An antibody Fv against a DUF3906 family protein from Bacillales

The surface this Fv covered comprised a long strand, the start of a helix and a stretch near the N-terminus of the target, a DUF3906 family protein from Bacillales (possibly one domain of it). All structures and outcomes here were computed, and none came from an assay.

Target: MSKQEELFLYRVQVKEETKGTMYIVVLAPSDEKAFAFAEQELERHMIVTPKVKEWLLLEKRRVHSGSGYVIDPTETE

Starting Fv: VH: EVQLQQSGAEVVRSGASVKLSCTASGFDIKYATMHWVKQRPEKGLEWIGWIFKDSGKDYVPKFQGKATMTADTSSNTAYLQLSSLTSEDTAVYYCNAIFYVSRKLIDYWGQGTLVTVSA VL: DIVMTQSQKFMSTSVGDRVSITCKASQNIDGYVAWYQQKPGQSPKLMIYSNSIRYTGVPDRFTGSGSGTDFTLTISNMQSEDLADYFCQQSYNDQFTFGAGTKLELK

Modelled complex:
């Protein structure tokens, strides 16, 4: 696989004006695309256009067999 | 109020190693992708690679084996180590943090560290 | 890797001129291009990102445009403080690359 085709598993935190804090997981080749994809997923999730106060990058891991991370609900922002 | 403070200029012998530091204030590097960039006089900017805490990193192929990036989230400091120094490594080295917030980004650069490789 | 080519190394200009600096990517990068300004002894400063979005504090005389592989930074009503080196940069993937730069000089 070429470096142009390498993907990363991202977890981003979003603070949205009405829904509060949500977590979005996407696959993307770069940070910029990851945030664009996360915005698209948020827009699909919400009935109205999201009003985002903050994005925060929480995890970024190269995708290969065995890639993953723990989402521990006791470790909040 | 974001600040990236880089370590001071270095003069090092050919064949030796050097470790440069970049300390962040105003944000926590455990949430940021940190980048390193090389610039030689009258040469362009060369991107070296990125590091995201202890989760991931990657290098441009020409710097694999030459550069080693590490990050210490407890001291909020990113490091760049350069090994087997030659005159081609004489340059200013920048650290850079990029934050993506909605459709806006915040881009901040350290002041640069001059590394001079002597014979 | 994705090569960013700035074919003009130098451009002569005068205060008040409209200046266009070009950059060509070796593949379609979907507008994931940034433009940096650098003056002697200073760190690079981001001017434009995502093809056409002006970074905070950047005067509106700076505009970014283009699509596919061809991108342009335009400075309308050039000012003396705009004399600098300008670099394009792709952020399409995690392997960022810069163009070689274009230096604006007074005629």
């Amino acid at each position: 696989m070429s470096k142009q085709e390498e993907l990363f598993l991202y977890r981003v935190q979003v603070k949205e004006e009405t829904k509060g804090t949500m977590y979005i997981v996407v696959l993307a080749p770069s940070d910029e695309k990851a945030f664009a994809f996360a915005e698209q997923e948020l827009e699909r999730h919400m009935i109205v256009t999201p009003k985002v106060k903050e994005w925060l990058l929480l995890e970024k891991r190269r995708v290969h067999s065995g890639s993953g991370y723990v989402i521990d609900p006791t470790e909040t922002e | 109020e974001v600040q990236l403070q880089q370590s001071g200029a270095e003069v090092v012998r050919s064949g030796a190693s050097v470790k440069l530091s970049c300390t962040a204030s105003g944000f926590d590097i455990k949430y940021a992708t940190m980048h390193w960039v090389k610039q030689r006089p009258e040469k362009g900017l060369e991107w070296i690679g990125w590091i995201f805490k202890d989760s991931g990193k990657d290098y441009v192929p020409k710097f694999q084996g030459k550069a080693t990036m590490t990050a210490d989230t407890s001291s909020n400091t990113a490091y760049l180590q350069l090994s087997s120094l030659t005159s081609e490594d004489t340059a200013v080295y920048y650290c850079n943090a990029i934050f993506y917030v909605s459709r806006k980004l915040i881009d901040y650069w350290g002041q640069g560290t001059l590394v001079t490789v002597s014979a | 890797d994705i090569v960013m080519t700035q074919s003009q190394k130098f451009m002569s200009t005068s205060v008040g001129d409209r200046v266009s600096i070009t950059c060509k990517a070796s593949q379609n990068i979907d507008g994931y291009v940034a433009w940096y300004q650098q003056k002697p002894g200073q760190s690079p400063k981001l001017m434009i990102y995502s093809n056409s979005i002006r970074y905070t504090g950047v005067p509106d005389r700076f505009t970014g445009s283009g699509s596919g592989t061809d991108f342009t930074l335009t400075i309308s009503n050039m000012q003396s403080e705009d004399l600098a080196d300008y670099f394009c940069q792709q952020s399409y993937n995690d392997q960022f690359t810069f163009g070689a730069g274009t230096k604006l000089e007074l005629k």

Binder residues are marked HC (heavy chain) or LC (light chain), and unmarked residues are the target's. Numbering is sequential along each chain. Each variant was built on the current lead, initially the starting Fv, and compared with it.

HC p.Asp58Gln + LC p.Asp94Ser replaced an aspartate salt-bridged to Lys3 and Arg62, and another touching Phe8 and the Pro29 backbone. In this variant, the predicted hold on the target was essentially unchanged, so the lead stayed. LC Ser94 kept both contacts. HC Gln58 hydrogen-bonded to Glu6 and packed against Phe8 and Arg62, perhaps offsetting the lost bridges.

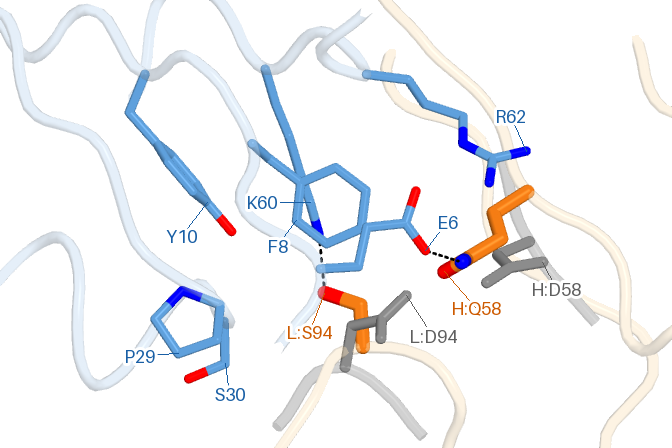
HC p.Asp58Gln and LC p.Asp94Ser near Glu6, Phe8, Pro29 and Arg62, with old side chains gray, new ones orange and target residues blue. In every panel, a dashed line is a polar contact in that particular model; some don't hold up in repeat predictions, and the text doesn't count them.

HC p.Val101Asn + LC p.Asp30Glu + LC p.Phe96Tyr changed a valine that grazed Trp55 and two residues without steady contacts. In their presence, predicted binding appeared enhanced, and this became the current lead. LC Glu30 reached Lys33, LC Tyr96 hydrogen-bonded to the Asp31 backbone, and HC Asn101 only brushed Glu54. The longer acid and the added hydroxyl both plausibly helped.

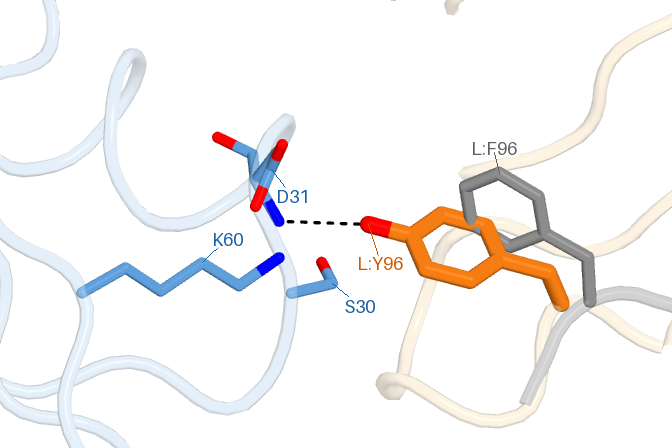
LC p.Phe96Tyr beside Ser30, Asp31 and Lys60.

HC p.Tyr31Arg + HC p.Arg103Met + LC p.Ser50Tyr altered packing on Leu56 and Leu58, a salt bridge to Glu39 and hydrogen bonds to Glu32, respectively. The combination weakened predicted binding. HC Met103 found Val52 and Trp55, but HC Arg31 lost Leu58, and neither LC Tyr50 nor LC Ser91 hydrogen-bonded to Glu32. A new bond from LC Tyr96 to that acid apparently did not compensate.

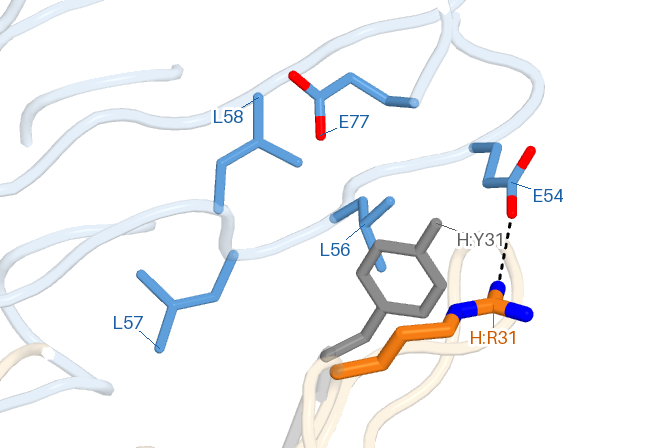
HC p.Tyr31Arg beside Leu56, Leu57 and Leu58.

HC p.Ser55Trp + HC p.Tyr100Glu replaced a serine hydrogen-bonded to Glu59 and the Lys60 backbone, and a tyrosine resting on Phe35. The variant's modelled grip was looser than before. HC Trp55 lay against Glu59 and Arg61 without those bonds, and HC Gly56 lost its backbone bond to Lys60. HC Glu100 still met Phe35, though an acid probably suited that ring poorly.

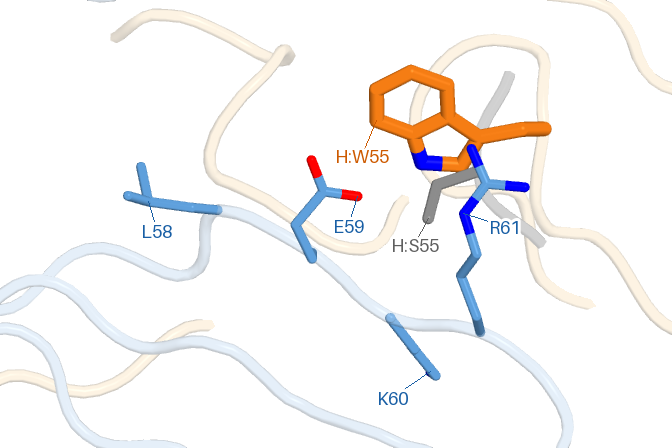
HC p.Ser55Trp beside Glu59, Lys60 and Arg61.

HC p.Thr33Ala + HC p.Tyr100Asp + LC p.Tyr96His changed both hydrogen-bond partners of Asp31 and the ring on Phe35. With these in place, the binder was predicted to underperform the current lead by a wide margin. Both bonds vanished, and HC Asp100, while touching Phe35 and Trp55, sat near Glu39. Repulsion probably compounded the losses.

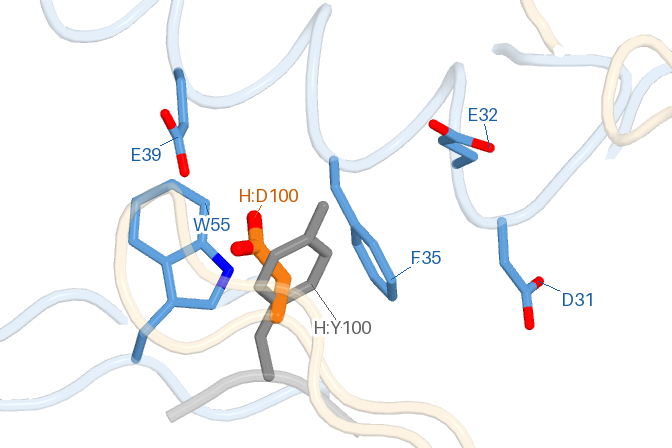
HC p.Tyr100Asp among Asp31, Phe35, Glu39 and Trp55.

HC p.Trp50Tyr + HC p.Ser102Leu replaced a ring packed on Phe8 and Lys60 and a serine bonded to the Lys53 backbone. Here the computed hold was weaker. HC Tyr50 kept its partners, but HC Leu102 merely packed on Lys53, and HC Ser55 and HC Gly56 lost their bonds to the strand. The smaller ring may have supported that loop less well.

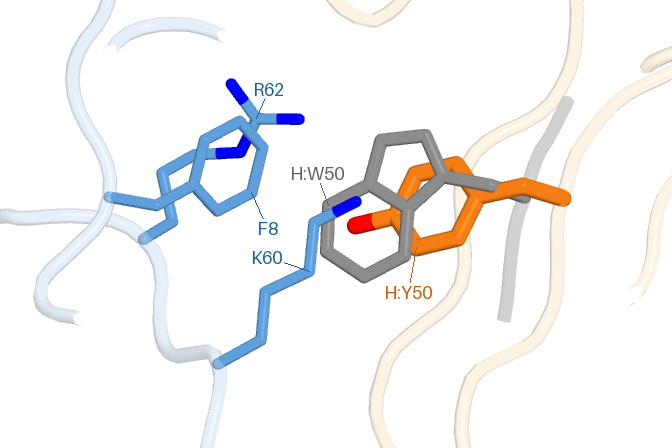
HC p.Trp50Tyr beside Phe8, Lys60 and Arg62.

LC p.Ser91Gly + LC p.Asp94Glu + LC p.Gln95Leu changed residues that bonded to Ser30 and Glu32, touched Phe8 and Pro29, and packed on Lys3, respectively. Predicted binding appeared diminished. LC Glu94 gained a salt bridge to Lys60 but approached the like charge of Asp31, while LC Gly91 and LC Leu95 scarcely touched the target. Losing the hydroxyl at Glu32 was one likely cost.

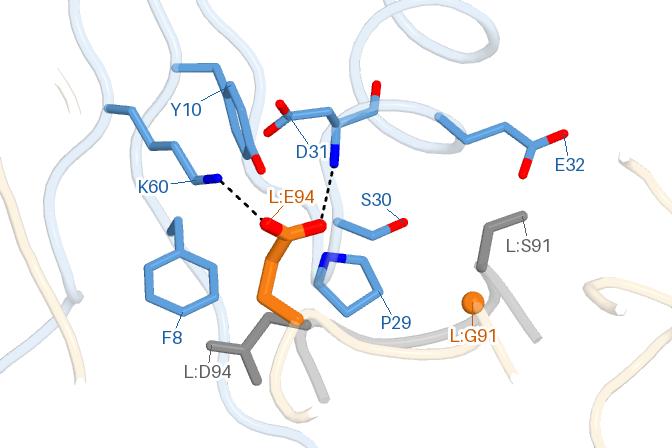
LC p.Ser91Gly and LC p.Asp94Glu near Phe8, Asp31, Glu32 and Lys60.

HC p.Asp58His + HC p.Tyr100His + LC p.Asn93Lys altered the bridges to Lys3 and Arg62, the ring on Phe35 and a faint contact with Pro29 and Ser30. Together they weakened modelled binding. HC His58 offered only a hydrogen bond to Arg62, and LC Lys93 stayed peripheral. HC His100 still met Phe35, perhaps less effectively with its smaller, more polar ring.

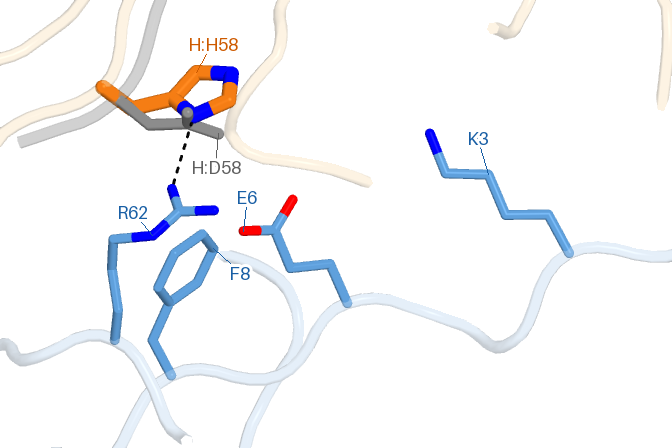
HC p.Asp58His beside Lys3, Glu6 and Arg62.

HC p.Thr33Ile + LC p.Glu30Met + LC p.Tyr92Ile replaced a hydrogen-bond partner of Asp31 and two residues engaging Lys33, by charge and by packing. The predicted grip was far looser than before. The pose shifted, and neither new LC residue held Lys33. HC Ile33 packed against Asp31, Leu57 and Lys60, probably covering charged groups it could not satisfy.

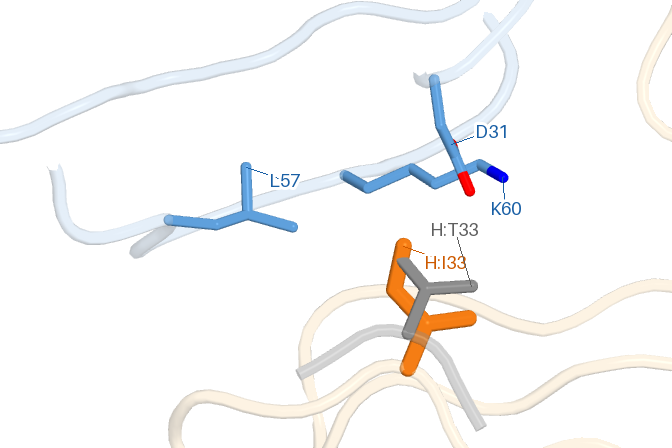
HC p.Thr33Ile among Asp31, Leu57 and Lys60.

HC p.Gly56Asp + HC p.Ser102Gly changed residues bonded to the backbones of Lys60 and Lys53. With both in place, the binder was predicted to outperform the current lead, and it took over. HC Asp56 engaged Arg62 through a salt bridge and a bond to its backbone. HC Gly102 paired backbone to backbone with Trp55, on which HC Tyr100 now packed. Glycine may have let the loop settle closer, though either mutation could have driven the gain.

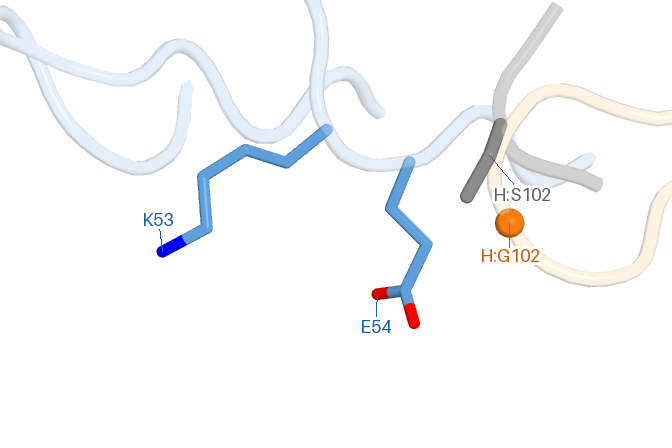
HC p.Ser102Gly near Lys53 and Glu54, with the old binder laid onto the new pose.

HC p.Ser55Leu + HC p.Asp56Ala + LC p.Tyr32Leu replaced polar partners of Glu59, Lys60 and Arg62, and a ring lying on Glu32 and Lys33. In this variant, the expected hold was weaker. LC Leu32 kept its contacts, but HC Leu55 only packed on Glu59 and HC Ala56 barely reached Lys60. The Trp55 pairing also went, suggesting looser attachment along the strand.

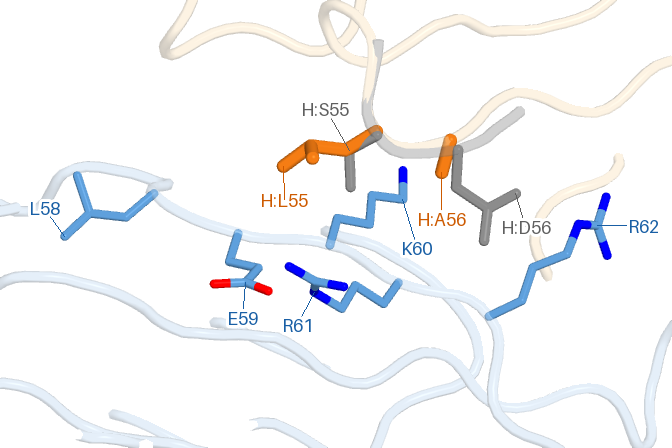
HC p.Ser55Leu and HC p.Asp56Ala along Leu58 to Arg62.

HC p.Phe52Leu + HC p.Arg103Asn + LC p.Tyr32His changed residues packed on Leu57 through Lys60, on Val52 and Lys53, and on Glu32 and Lys33. In their presence, computed binding appeared greatly diminished. HC Leu52 lost Leu58, LC His32 lost Glu32, and HC Asn103 made little contact. Hydrogen bonds from HC Ser55 and HC Asp56 disappeared too, as though the phenylalanine had braced their loop.

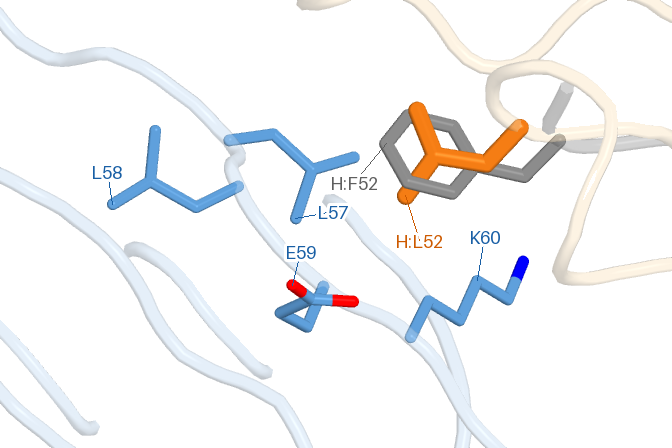
HC p.Phe52Leu against Leu57 to Lys60.

HC p.Tyr31Trp + HC p.Trp50Leu replaced one ring on Leu56, Leu58 and Glu77 and another on Phe8 and Lys60. The pair weakened predicted binding. HC Trp31 still covered both leucines, whereas HC Leu50 lost Phe8 and hardly touched Lys60, making it the likelier cause. HC Ser55 again lost its bonds.

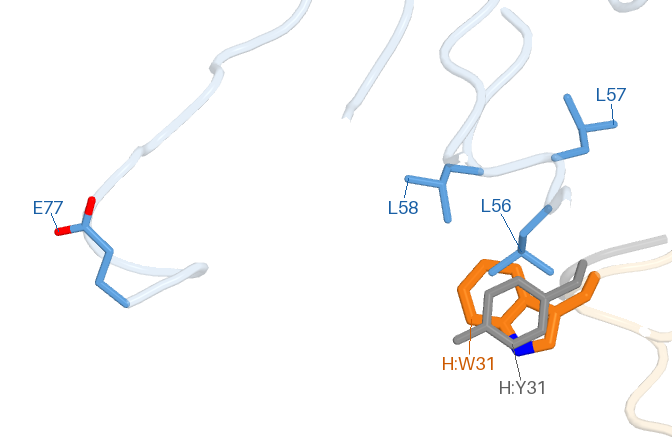
HC p.Tyr31Trp beside Leu56, Leu58 and Glu77.

HC p.Phe52Ile + LC p.Tyr32Asn + LC p.Ser91Thr altered the ring on Leu57 through Lys60, the ring on Glu32 and Lys33, and a serine bonded to Ser30 and Glu32. The modelled grip was much looser than before. No reliable pose emerged, so contacts could not explain the result, although removing two aromatics at once was a plausible cause.

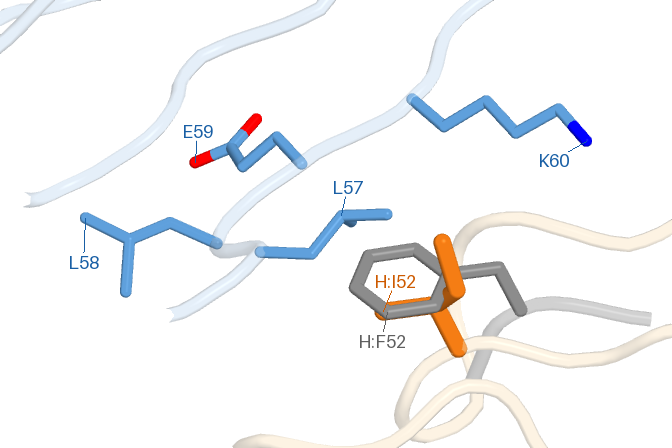
HC p.Phe52Ile with Leu57 to Lys60.

HC p.Phe52Leu + HC p.Tyr100Phe changed that same strand-covering ring and the tyrosine on Phe35 and Trp55. With these in place, the binder was predicted to fall far short of the current lead. HC Leu52 lost Leu58 and Lys60, neighbouring hydrogen bonds went, and HC Phe100 lost Trp55. The repeated pattern pointed toward HC Phe52, though it was never mutated alone.

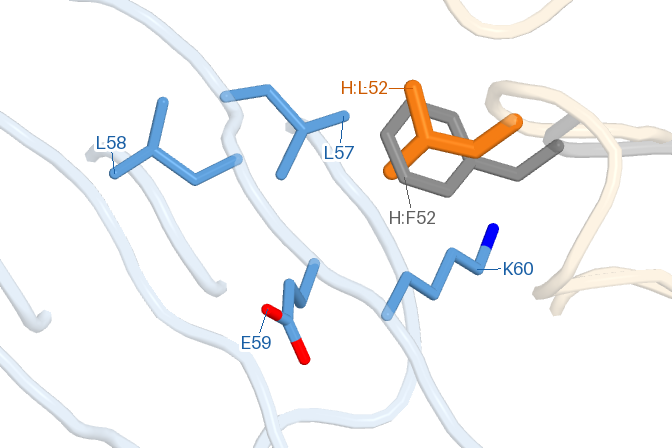
HC p.Phe52Leu beside Leu57, Leu58, Glu59 and Lys60.

HC p.Tyr31His + HC p.Thr33Gln + LC p.Tyr92Ile replaced residues that packed on Leu56, Leu58 and Glu77, bonded to Asp31 and Lys60, and rested on Lys33. Here the predicted hold was weaker, and the pose shifted. HC His31 gained a bond to the Leu57 backbone but lost Leu58, HC Gln33 kept only Lys60, and LC Ile92 had no steady contact. The losses at Asp31 and Lys33 probably contributed.

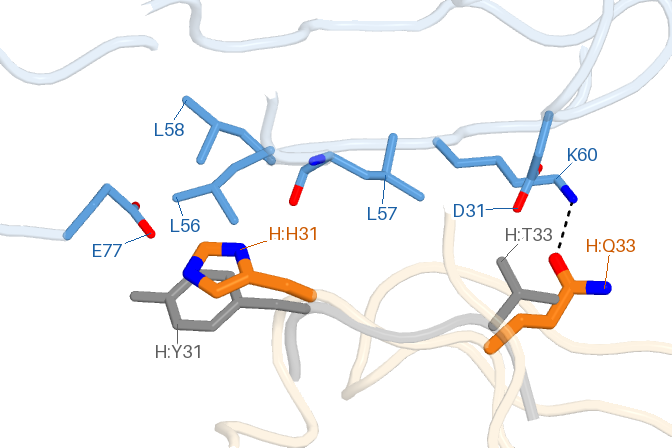
HC p.Tyr31His and HC p.Thr33Gln near Asp31, Leu56, Leu58 and Lys60.

HC p.Asp58Lys + LC p.Glu30Gln changed the acid bridging Lys3 and Arg62 and another that by then only grazed Lys33. Modelled binding appeared diminished. LC Gln30 remained marginal, and HC Lys58 paired with Glu6. Since neutral glutamine had been tolerated at HC 58, a positive charge near Lys3 and Arg62 was the likely problem.

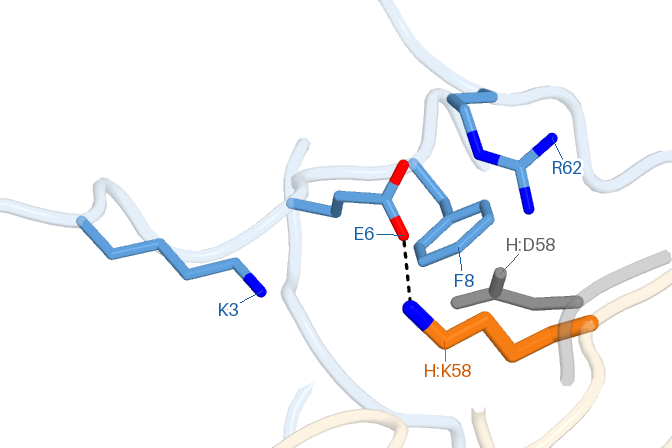
HC p.Asp58Lys among Lys3, Glu6 and Arg62.

HC p.Arg103Pro + LC p.Ser91Thr replaced an arginine packed on Val52 and Lys53 and the serine bonded to Ser30 and Glu32. The pair strengthened predicted binding and became the current lead. LC Thr91 kept the serine's interactions, and HC Pro103 packed only on Lys53. The contacts did not explain the gain, though proline may have stiffened the loop.

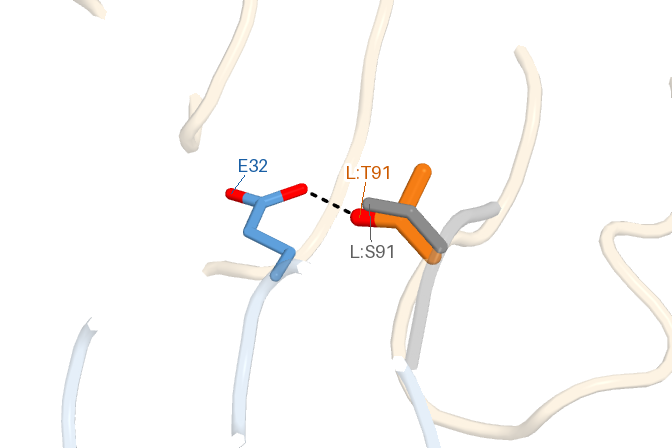
LC p.Ser91Thr beside Glu32.

That variant was the best overall, with a confidently modelled interface and predicted binding far better than the start. It carried HC p.Gly56Asp + p.Val101Asn + p.Ser102Gly + p.Arg103Pro and LC p.Asp30Glu + p.Ser91Thr + p.Phe96Tyr.

Final Fv: VH: EVQLQQSGAEVVRSGASVKLSCTASGFDIKYATMHWVKQRPEKGLEWIGWIFKDSDKDYVPKFQGKATMTADTSSNTAYLQLSSLTSEDTAVYYCNAIFYNGPKLIDYWGQGTLVTVSA VL: DIVMTQSQKFMSTSVGDRVSITCKASQNIEGYVAWYQQKPGQSPKLMIYSNSIRYTGVPDRFTGSGSGTDFTLTISNMQSEDLADYFCQQTYNDQYTFGAGTKLELK

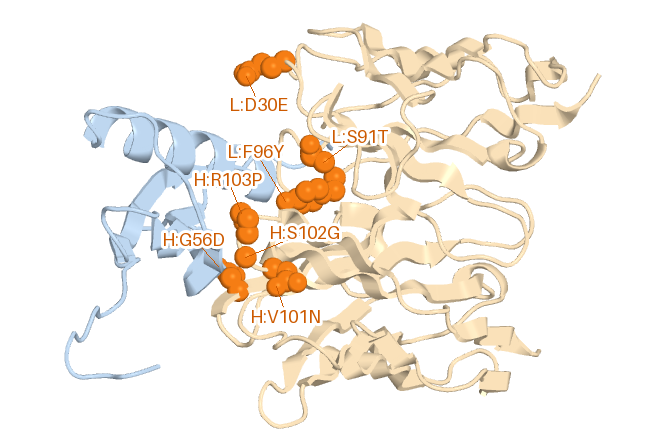
The final complex, with the target pale blue, the binder pale orange and side chains that differ from the start as orange spheres.

Mutations always came in groups, so the preferences at single positions remained inferences. The predictions favored aromatics on the target's exposed hydrophobic side chains: HC Phe52 along Leu57 to Lys60, HC Trp50 on Phe8, HC Tyr31 on Leu56 and Leu58, and HC Tyr100 on Phe35 and Trp55. LC Tyr32 and LC Tyr92 similarly covered Lys33.

Around those rings, they favored hydroxyls at HC 33 and LC 96 for Asp31, at LC 50 and LC 91 for Glu32, and at HC 55 for the Lys60 backbone. Acids suited HC 56 near Arg62 and LC 30 near Lys33, while HC 58 took aspartate or glutamine. Glycine and proline suited HC 102 and HC 103. The changes to avoid, by these predictions, were smaller replacements for the aromatics, hydrophobic replacements for the hydroxyls, an acid at HC 100 and a positive charge at HC 58.